Designing a minibinder for a penicillin-binding C-terminal domain

An exposed beta sheet poses a mixed chemical problem: a partner must cover nonpolar patches while accommodating the charges, hydroxyls and backbone groups between them. Here the surface belongs to a penicillin-binding C-terminal domain-containing protein from Candidatus Rokubacteria bacterium.

Target sequence: MGTVSPLDRDRARARLAPERQPRPSRLTVTIEQAETLIRLRVNGARTPTRLYLYVDGDLADMWVDVEASYDASNGRLAPGRHAVTARAVDALGRWAGASTIVER

Starting binder, 74 residues: SNIRIIIEFVPIPDGVIETTLKIGENEFIVSAPLSDKKLYRRKHVKLAKKNGGDPKDAAVLADEAFDIFKEMAQ

Modelled complex:
Amino acid sequence: MGTVSPLDRDRARARLAPERQPRPSRLTVTIEQAETLIRLRVNGARTPTRLYLYVDGDLADMWVDVEASYDASNGRLAPGRHAVTARAVDALGRWAGASTIVER
Amino acid sequence: SNIRIIIEFVPIPDGVIETTLKIGENEFIVSAPLSDKKLYRRKHVKLAKKNGGDPKDAAVLADEAFDIFKEMAQ
């Protein structure tokens, strides 16, 4: 029961990752880009939820909501590639986030 | 970009970062000590090179995710 064979080491890590994801209280953050809008959504959160957006490592905005839009136009972001990271903290103190490259 | 890093709340040991790197349809669990930012970045770059992701993007995203995770862990 407690023995893991050498052949199962990689499976054990993969199984630990799925089992370490709390199923009924899973908190997830998504980032989508539509034209010049960066849209954020938090799923599975207990409200109130704080939502933070970082662009190129700097805090760009914060909301108390599970949905947000950030307009990257009008001189807010230079043309080109930017790293964006969203993080969320819900009313239960749970954390989640996501990070991706957006192109303006 | 086909690359992103997913940060989820999980019970993990103190002093460790563990996140999910997504490259296209592939997912990889990446972990490293919170004392070793370079190792965390290097693992992401290696996975990107092997799996059709841009290694420069992987490096930038890994550095940002590391810094945010470390801040969240405090």
């Amino acid at each position: 029961m407690g023995t893991v064979s050498p052949l199962d080491r990689d499976r054990a890590r993969a199984r630990l990752a799925p089992e370490r994801q709390p199923r009924p209280s899973r908190l997830t953050v998504t980032i989508e880009q539509a034209e010049t809008l960066i849209r954020l959504r938090v799923n599975g959160a207990r409200t109130p939820t704080r939502l933070y957006l970082y662009v190129d490592g700097d805090l760009a905005d914060m909301w108390v909501d599970v949905e947000a839009s950030y307009d990257a136009s009008n001189g807010r972001l230079a043309p080109g590639r930017h790293a964006v990271t969203a993080r969320a903290v819900d009313a239960l103190g749970r954390w989640a986030g996501a990070s991706t490259i957006v192109e303006r | 970009s086909n690359i992103r890093i997913i940060i989820e709340f999980v019970p993990i040991p103190d002093g460790v970062i563990e996140t999910t790197l997504k490259i296209g349809e592939n997912e990889f669990i990446v972990s490293a000590p919170l004392s070793d930012k370079k190792l965390y970045r290097r693992k992401h770059v290696k996975l990107a090179k092997k799996n059709g992701g841009d290694p420069k993007d992987a490096a930038v995203l890994a550095d940002e995710a590391f810094d945010i995770f470390k801040e969240m862990a405090q």

The structures, and each verdict on whether binding improves, declines or holds, are computed rather than measured. Each variant edits the incumbent, the best binder so far.

1. What follows from I to S at position 5 and D to L at position 57? Prediction: the modelled interaction gets much weaker, and the incumbent stays. Binder D57, in the second helix, forms a salt bridge with target R81, while I5, in the first strand, grazes target S99. Leucine cannot pair with that charge, a plausible cause, but the variant has no reliable placement to inspect.

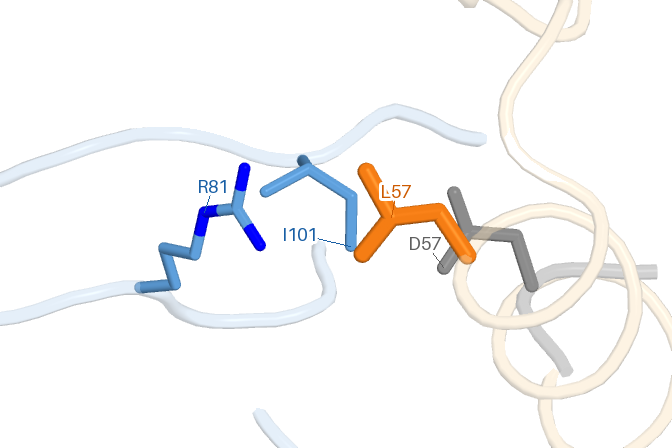
D to L at position 57 beside target R81 and I101, with the old side chain gray, the new orange and target residues blue. Here and below, any dashes link polar atoms that lie close in one sampled model; the text counts only contacts that most of the models share.

2. What about I to M at position 7 and E to N at position 8? Prediction: binding is about as likely, so neither edit is kept. The binder shifts, and M7 lies against target W95, G97 and A98, making a backbone hydrogen bond with G97. N8 only skims the target. The added contacts bring no evident gain.

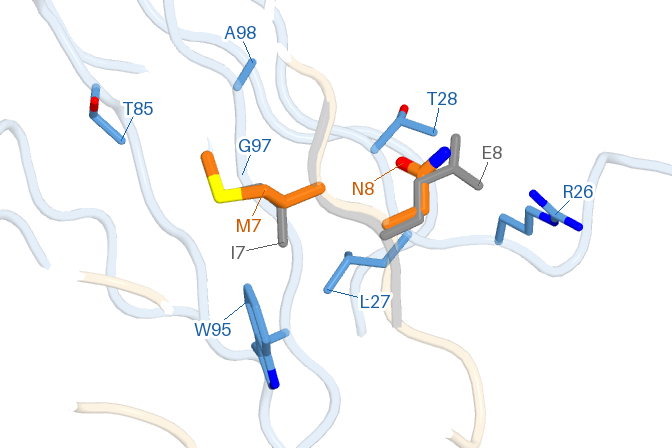
I to M at position 7 and E to N at position 8, near target W95, G97 and A98.

3. How do S to F at position 1 and E to Y at position 71 fare? Prediction: modelled binding holds level, and the incumbent remains. Although the binder shifts, neither position holds a lasting target contact before or after.

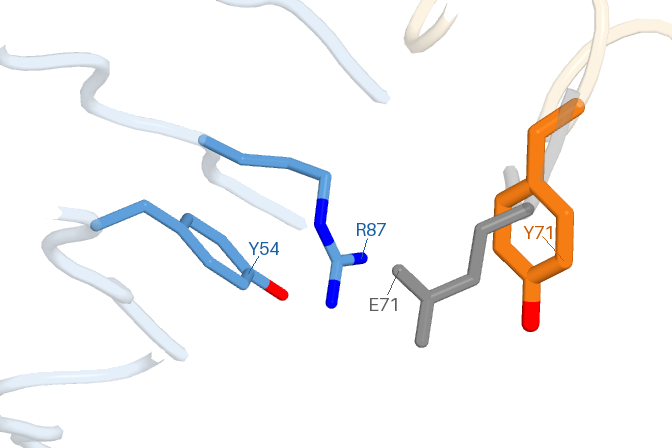
E to Y at position 71, with target Y54 and R87.

4. What comes of R to Q at position 4 and M to V at position 72? Prediction: the modelled interaction changes little, and the incumbent stays. Binder loop position 4 trades a hydrogen bond to target I31 for contact with T100. The smaller V72 still meets target R87 and W95, which may help preserve the interface.

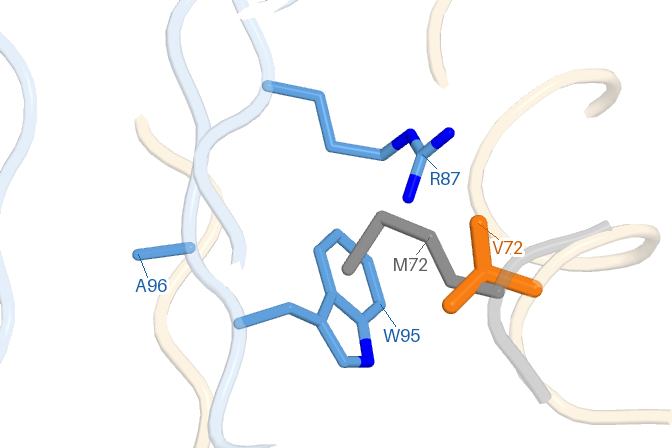
M to V at position 72, near target R87 and W95.

5. What happens with I to N at position 5 and D to T at position 57? Prediction: the variant is far less likely to bind, by the model, and is dropped. No dependable arrangement emerges. Again the charge facing target R81 disappears while binder position 5 turns polar, so the two effects cannot be separated.

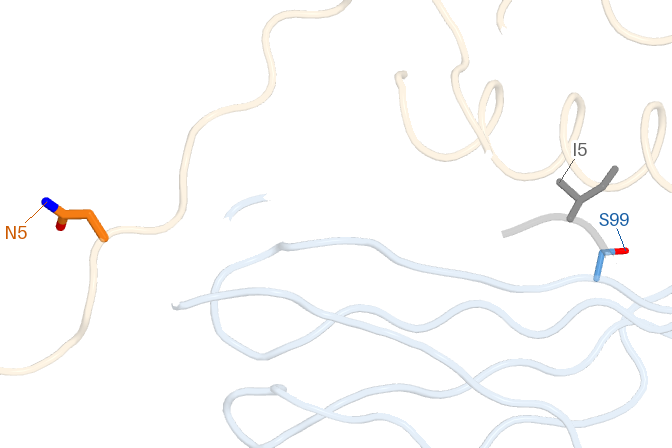
I to N at position 5 near target S99, overlaid on the incumbent's pose.

6. What do I to T at position 6 and Y to F at position 40 do? Prediction: the modelled interaction gets much stronger, making this the incumbent. The binder shifts, bringing T6 lightly against target S99 and T100, and V10 against target R26. Threonine may suit those hydroxyl-bearing neighbours. Binder F40, in the first helix, makes no sustained contact, though an indirect contribution is possible.

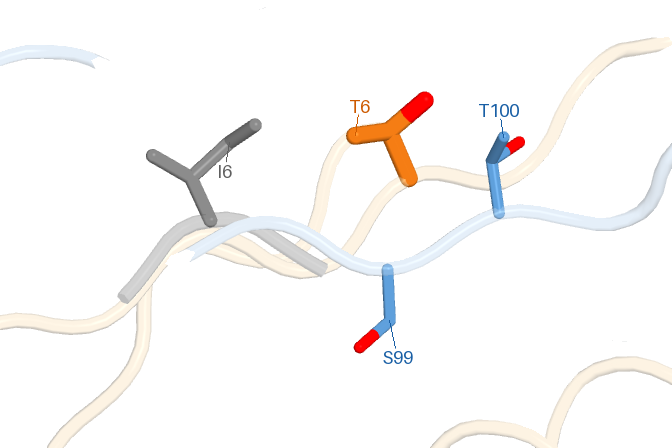
I to T at position 6 near target S99 and T100, with the old binder overlaid on the new pose.

7. What about I to S at position 3 and F to A at position 9? Prediction: the variant is more likely to bind, by the model, and becomes the incumbent. Binder A9 keeps its contact with target W95 and backbone hydrogen bond with G97. Binder F69 now reaches target T85 and G97, previously covered by F9, suggesting that removing one ring makes room for another. Loop position 3 stays off the interface.

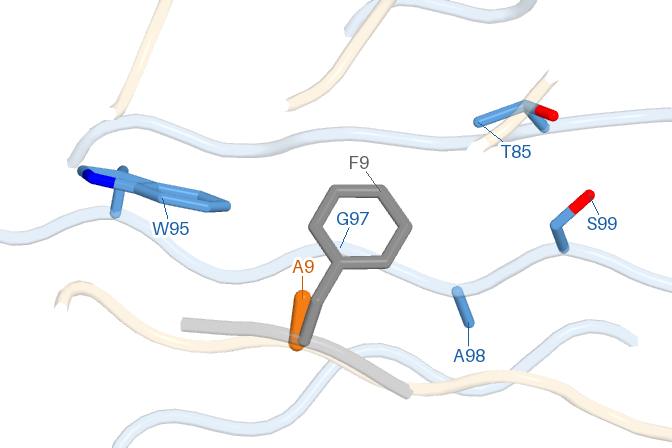
F to A at position 9, near target T85, W95 and G97.

8. How do R to H at position 4 and I to N at position 7 fare? Prediction: modelled binding weakens sharply, and both edits are discarded. The binder sits differently, losing the hydrogen bonds from R4 to target I31 and T100, and from the I7 backbone to target S99. Asparagine may support the strand pairing poorly.

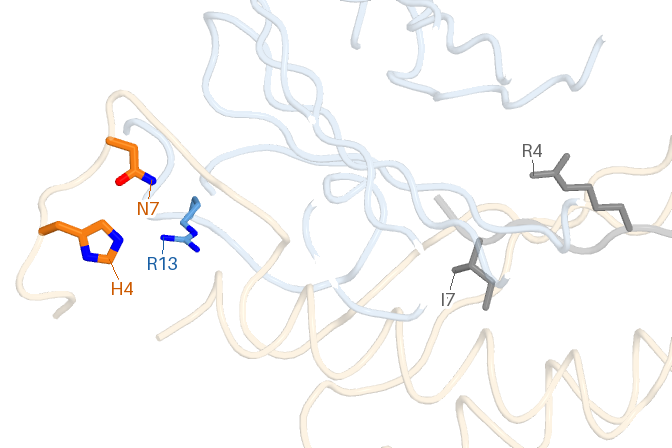
R to H at position 4 and I to N at position 7, with target R13 and the old binder overlaid on the new pose.

9. What follows from L to Y at position 61 and F to Y at position 69? Prediction: binding is far less likely, and the incumbent stands. Binder L61 nestles among target A83, S99, T100 and I101, while F69 covers target T85, W95, G97 and A98. The variant cannot be placed reliably, perhaps because these patches cannot accommodate extra bulk or buried hydroxyls.

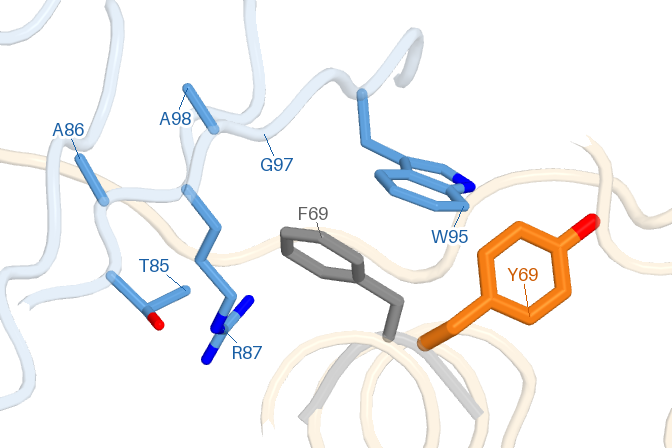
F to Y at position 69 near target T85, W95 and G97, overlaid on the incumbent's pose.

10. What comes of A to F at position 9 and F to M at position 69? Prediction: the modelled interaction gets weaker, so neither edit stays. Binder F9 recovers its former contacts, but M69 touches only target W95, and binder M72 loses its hydrogen bond to that residue. The ring seems more useful on the helix than on the strand.

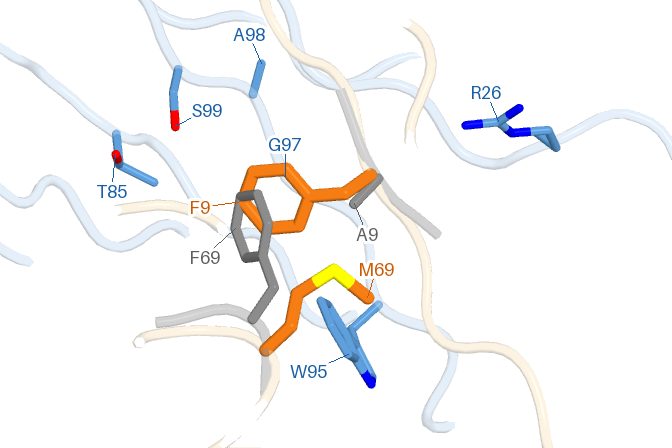
A to F at position 9 and F to M at position 69 near target T85 and W95, with the old binder overlaid on the new pose.

11. What happens with L to Q at position 61 and I to F at position 68? Prediction: the variant is much less likely to bind and is set aside. No convincing complex forms in the model. Glutamine may be too polar beside target A83 and I101, or phenylalanine too bulky where binder I68 meets target Y54 and T85.

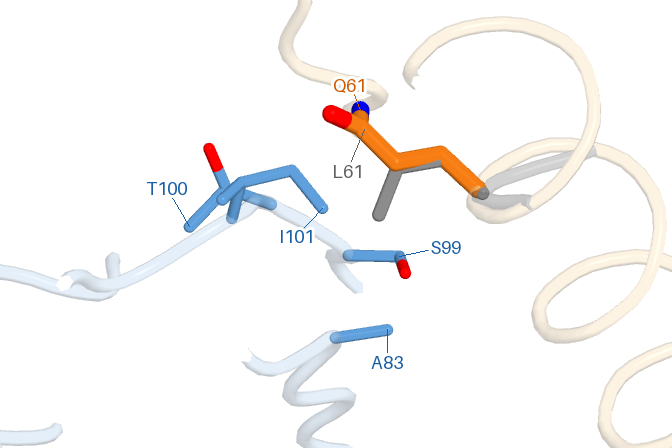
L to Q at position 61 near target A83 and I101, overlaid on the incumbent's pose.

12. What about R to I at position 4 and L to M at position 61? Prediction: the modelled interaction gets far weaker, leaving the incumbent in place. Binder position 4 loses its hydrogen bonds, and M61 retains target S99 and T100 but loses A83 and I101. Either loss could matter.

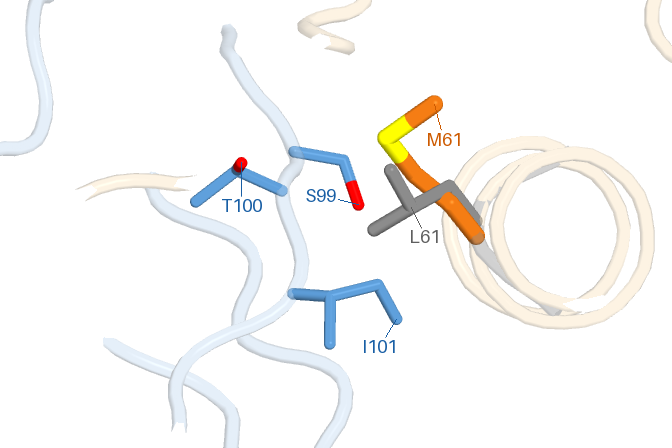
L to M at position 61 near target S99, T100 and I101, with the old binder overlaid on the new pose.

13. What do V to F at position 10 and I to G at position 12 do? Prediction: modelled binding strengthens, and this becomes the incumbent. Binder position 10 moves from target A96 to R26, where a ring may lie favorably along arginine. Binder F69 exchanges target A98 for R87. Position 12 makes no steady contact, though glycine could relax its loop.

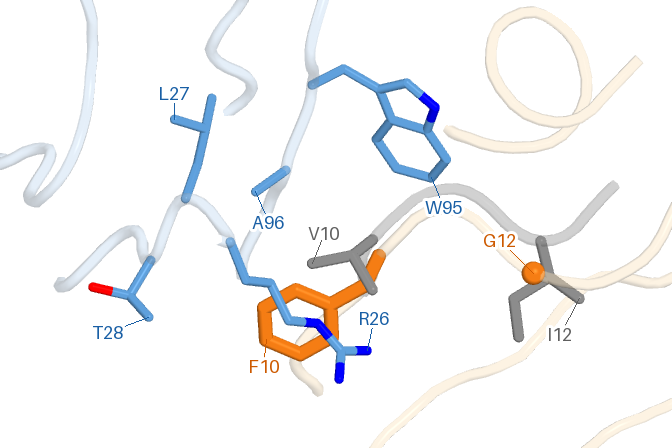
V to F at position 10 and I to G at position 12, with target R26, W95 and A96.

14. How do I to L at position 7 and D to N at position 57 fare? Prediction: binding is less likely, by the model, and the incumbent holds. Binder L7 preserves the backbone bond to target S99. N57 still touches target I101 but offers R81 a neutral hydrogen bond instead of a salt bridge, suggesting that charge matters.

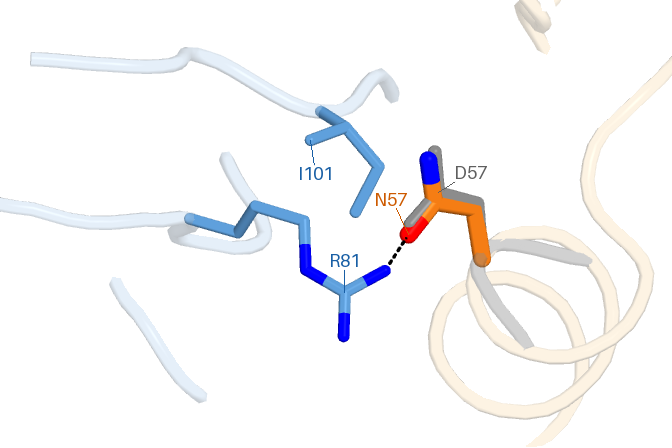
D to N at position 57 near target R81 and I101, with the old binder overlaid on the new pose.

15. What follows from F to M at position 10 and E to D at position 64? Prediction: the modelled interaction is essentially unchanged, so the incumbent stays. Binder M10 only brushes target R26, and the shorter D64 loses hydrogen bonds to target G57 and T85. The contacts do not explain why this costs so little.

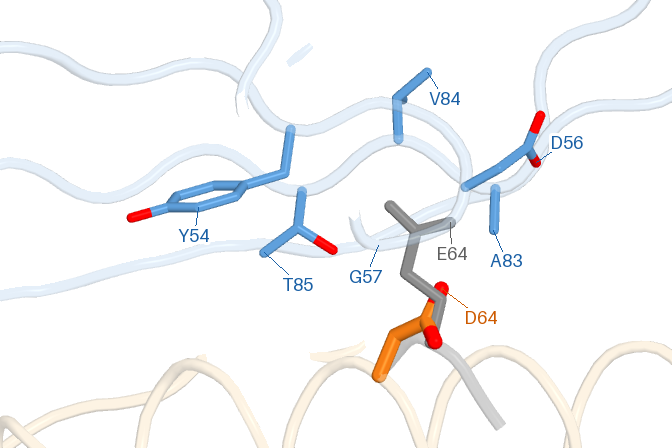
E to D at position 64, near target G57, A83 and T85.

16. What if E to D at position 64 accompanies F to I at position 69? Prediction: the variant is less likely to bind and is dropped. Binder I69 keeps target W95 but loses T85, R87 and G97. Since D64 is tolerated in variant 15, the missing ring is the likelier cause.

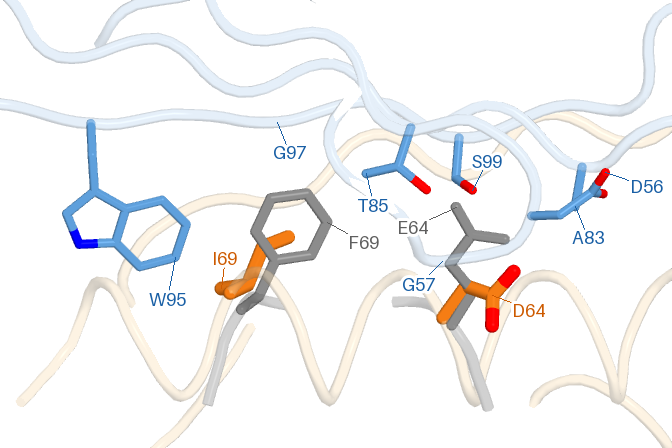
E to D at position 64 and F to I at position 69, near target G57, T85 and W95.

17. What comes of I to T at position 5 and E to N at position 8? Prediction: modelled binding stays about level, and neither edit is adopted. Binder T5 retains a backbone hydrogen bond to target T100, while N8 adds a bond to the backbone of target V29 without apparent benefit.

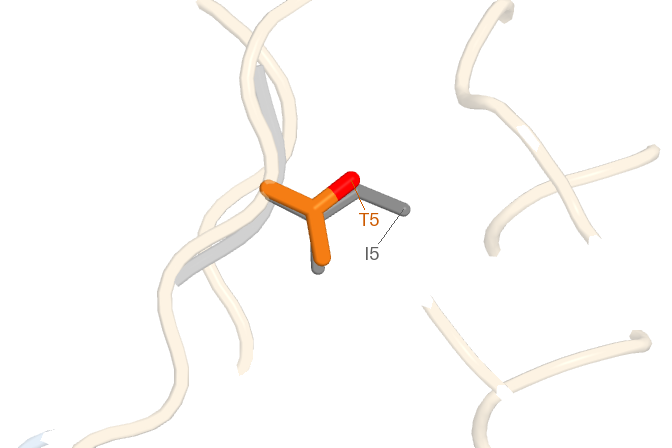
I to T at position 5, with no target residue near enough to draw.

18. What happens with F to L at position 10 and E to L at position 64? Prediction: binding is about equally likely, and the incumbent remains. Binder L10 grazes target R26, and L64 gives up the hydrogen bonds to target G57 and T85, again suggesting that these contacts are dispensable.

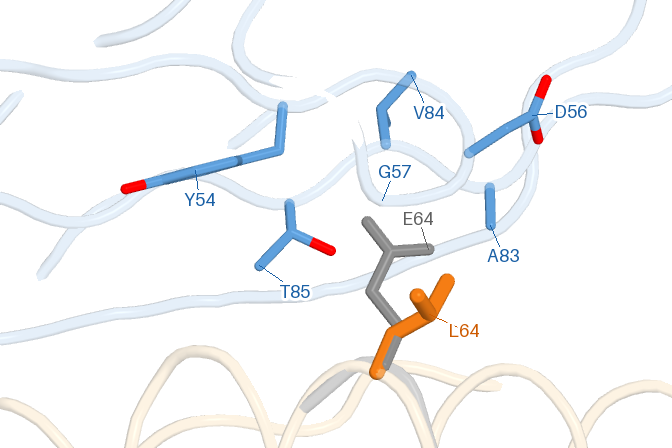
E to L at position 64, near target G57, A83 and T85.

The best design is variant 13, which carries S3, T6, A9, F10, G12 and F40. By the model, it is far more likely to bind than the start, and its interface is predicted with confidence.

Final sequence: SNSRITIEAFPGPDGVIETTLKIGENEFIVSAPLSDKKLFRRKHVKLAKKNGGDPKDAAVLADEAFDIFKEMAQ

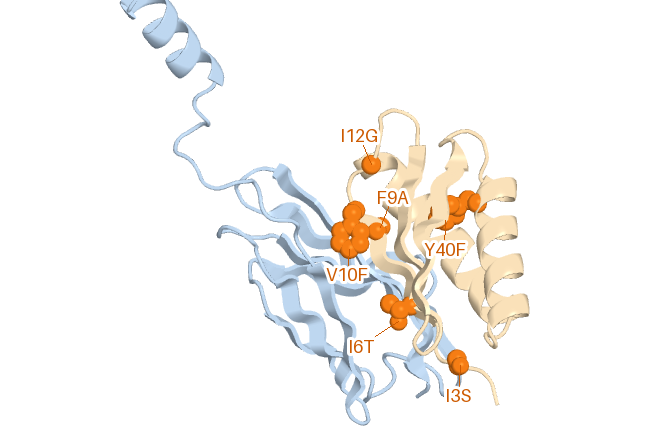
The final complex, with the target pale blue, the binder pale orange and side chains changed from the start as orange spheres.

The predictions favor a binder strand whose backbone, at positions 5, 7 and 9, bonds to target T100, S99 and G97. Threonine at 6, a small side chain at 9 and phenylalanine at 10 accompany gains, although each arrives with a second edit. On the helix, they favor a negative charge at 57 for target R81, leucine at 61 for target A83 and I101, and phenylalanine at 69 over target T85 and W95, flanked by nonpolar residues at 68 and 72. Binder positions 8, 10 and 64 appear tolerant. The paired edits caution against neutralizing 57, replacing L61 or F69, restoring bulk at 9, or putting asparagine at 7.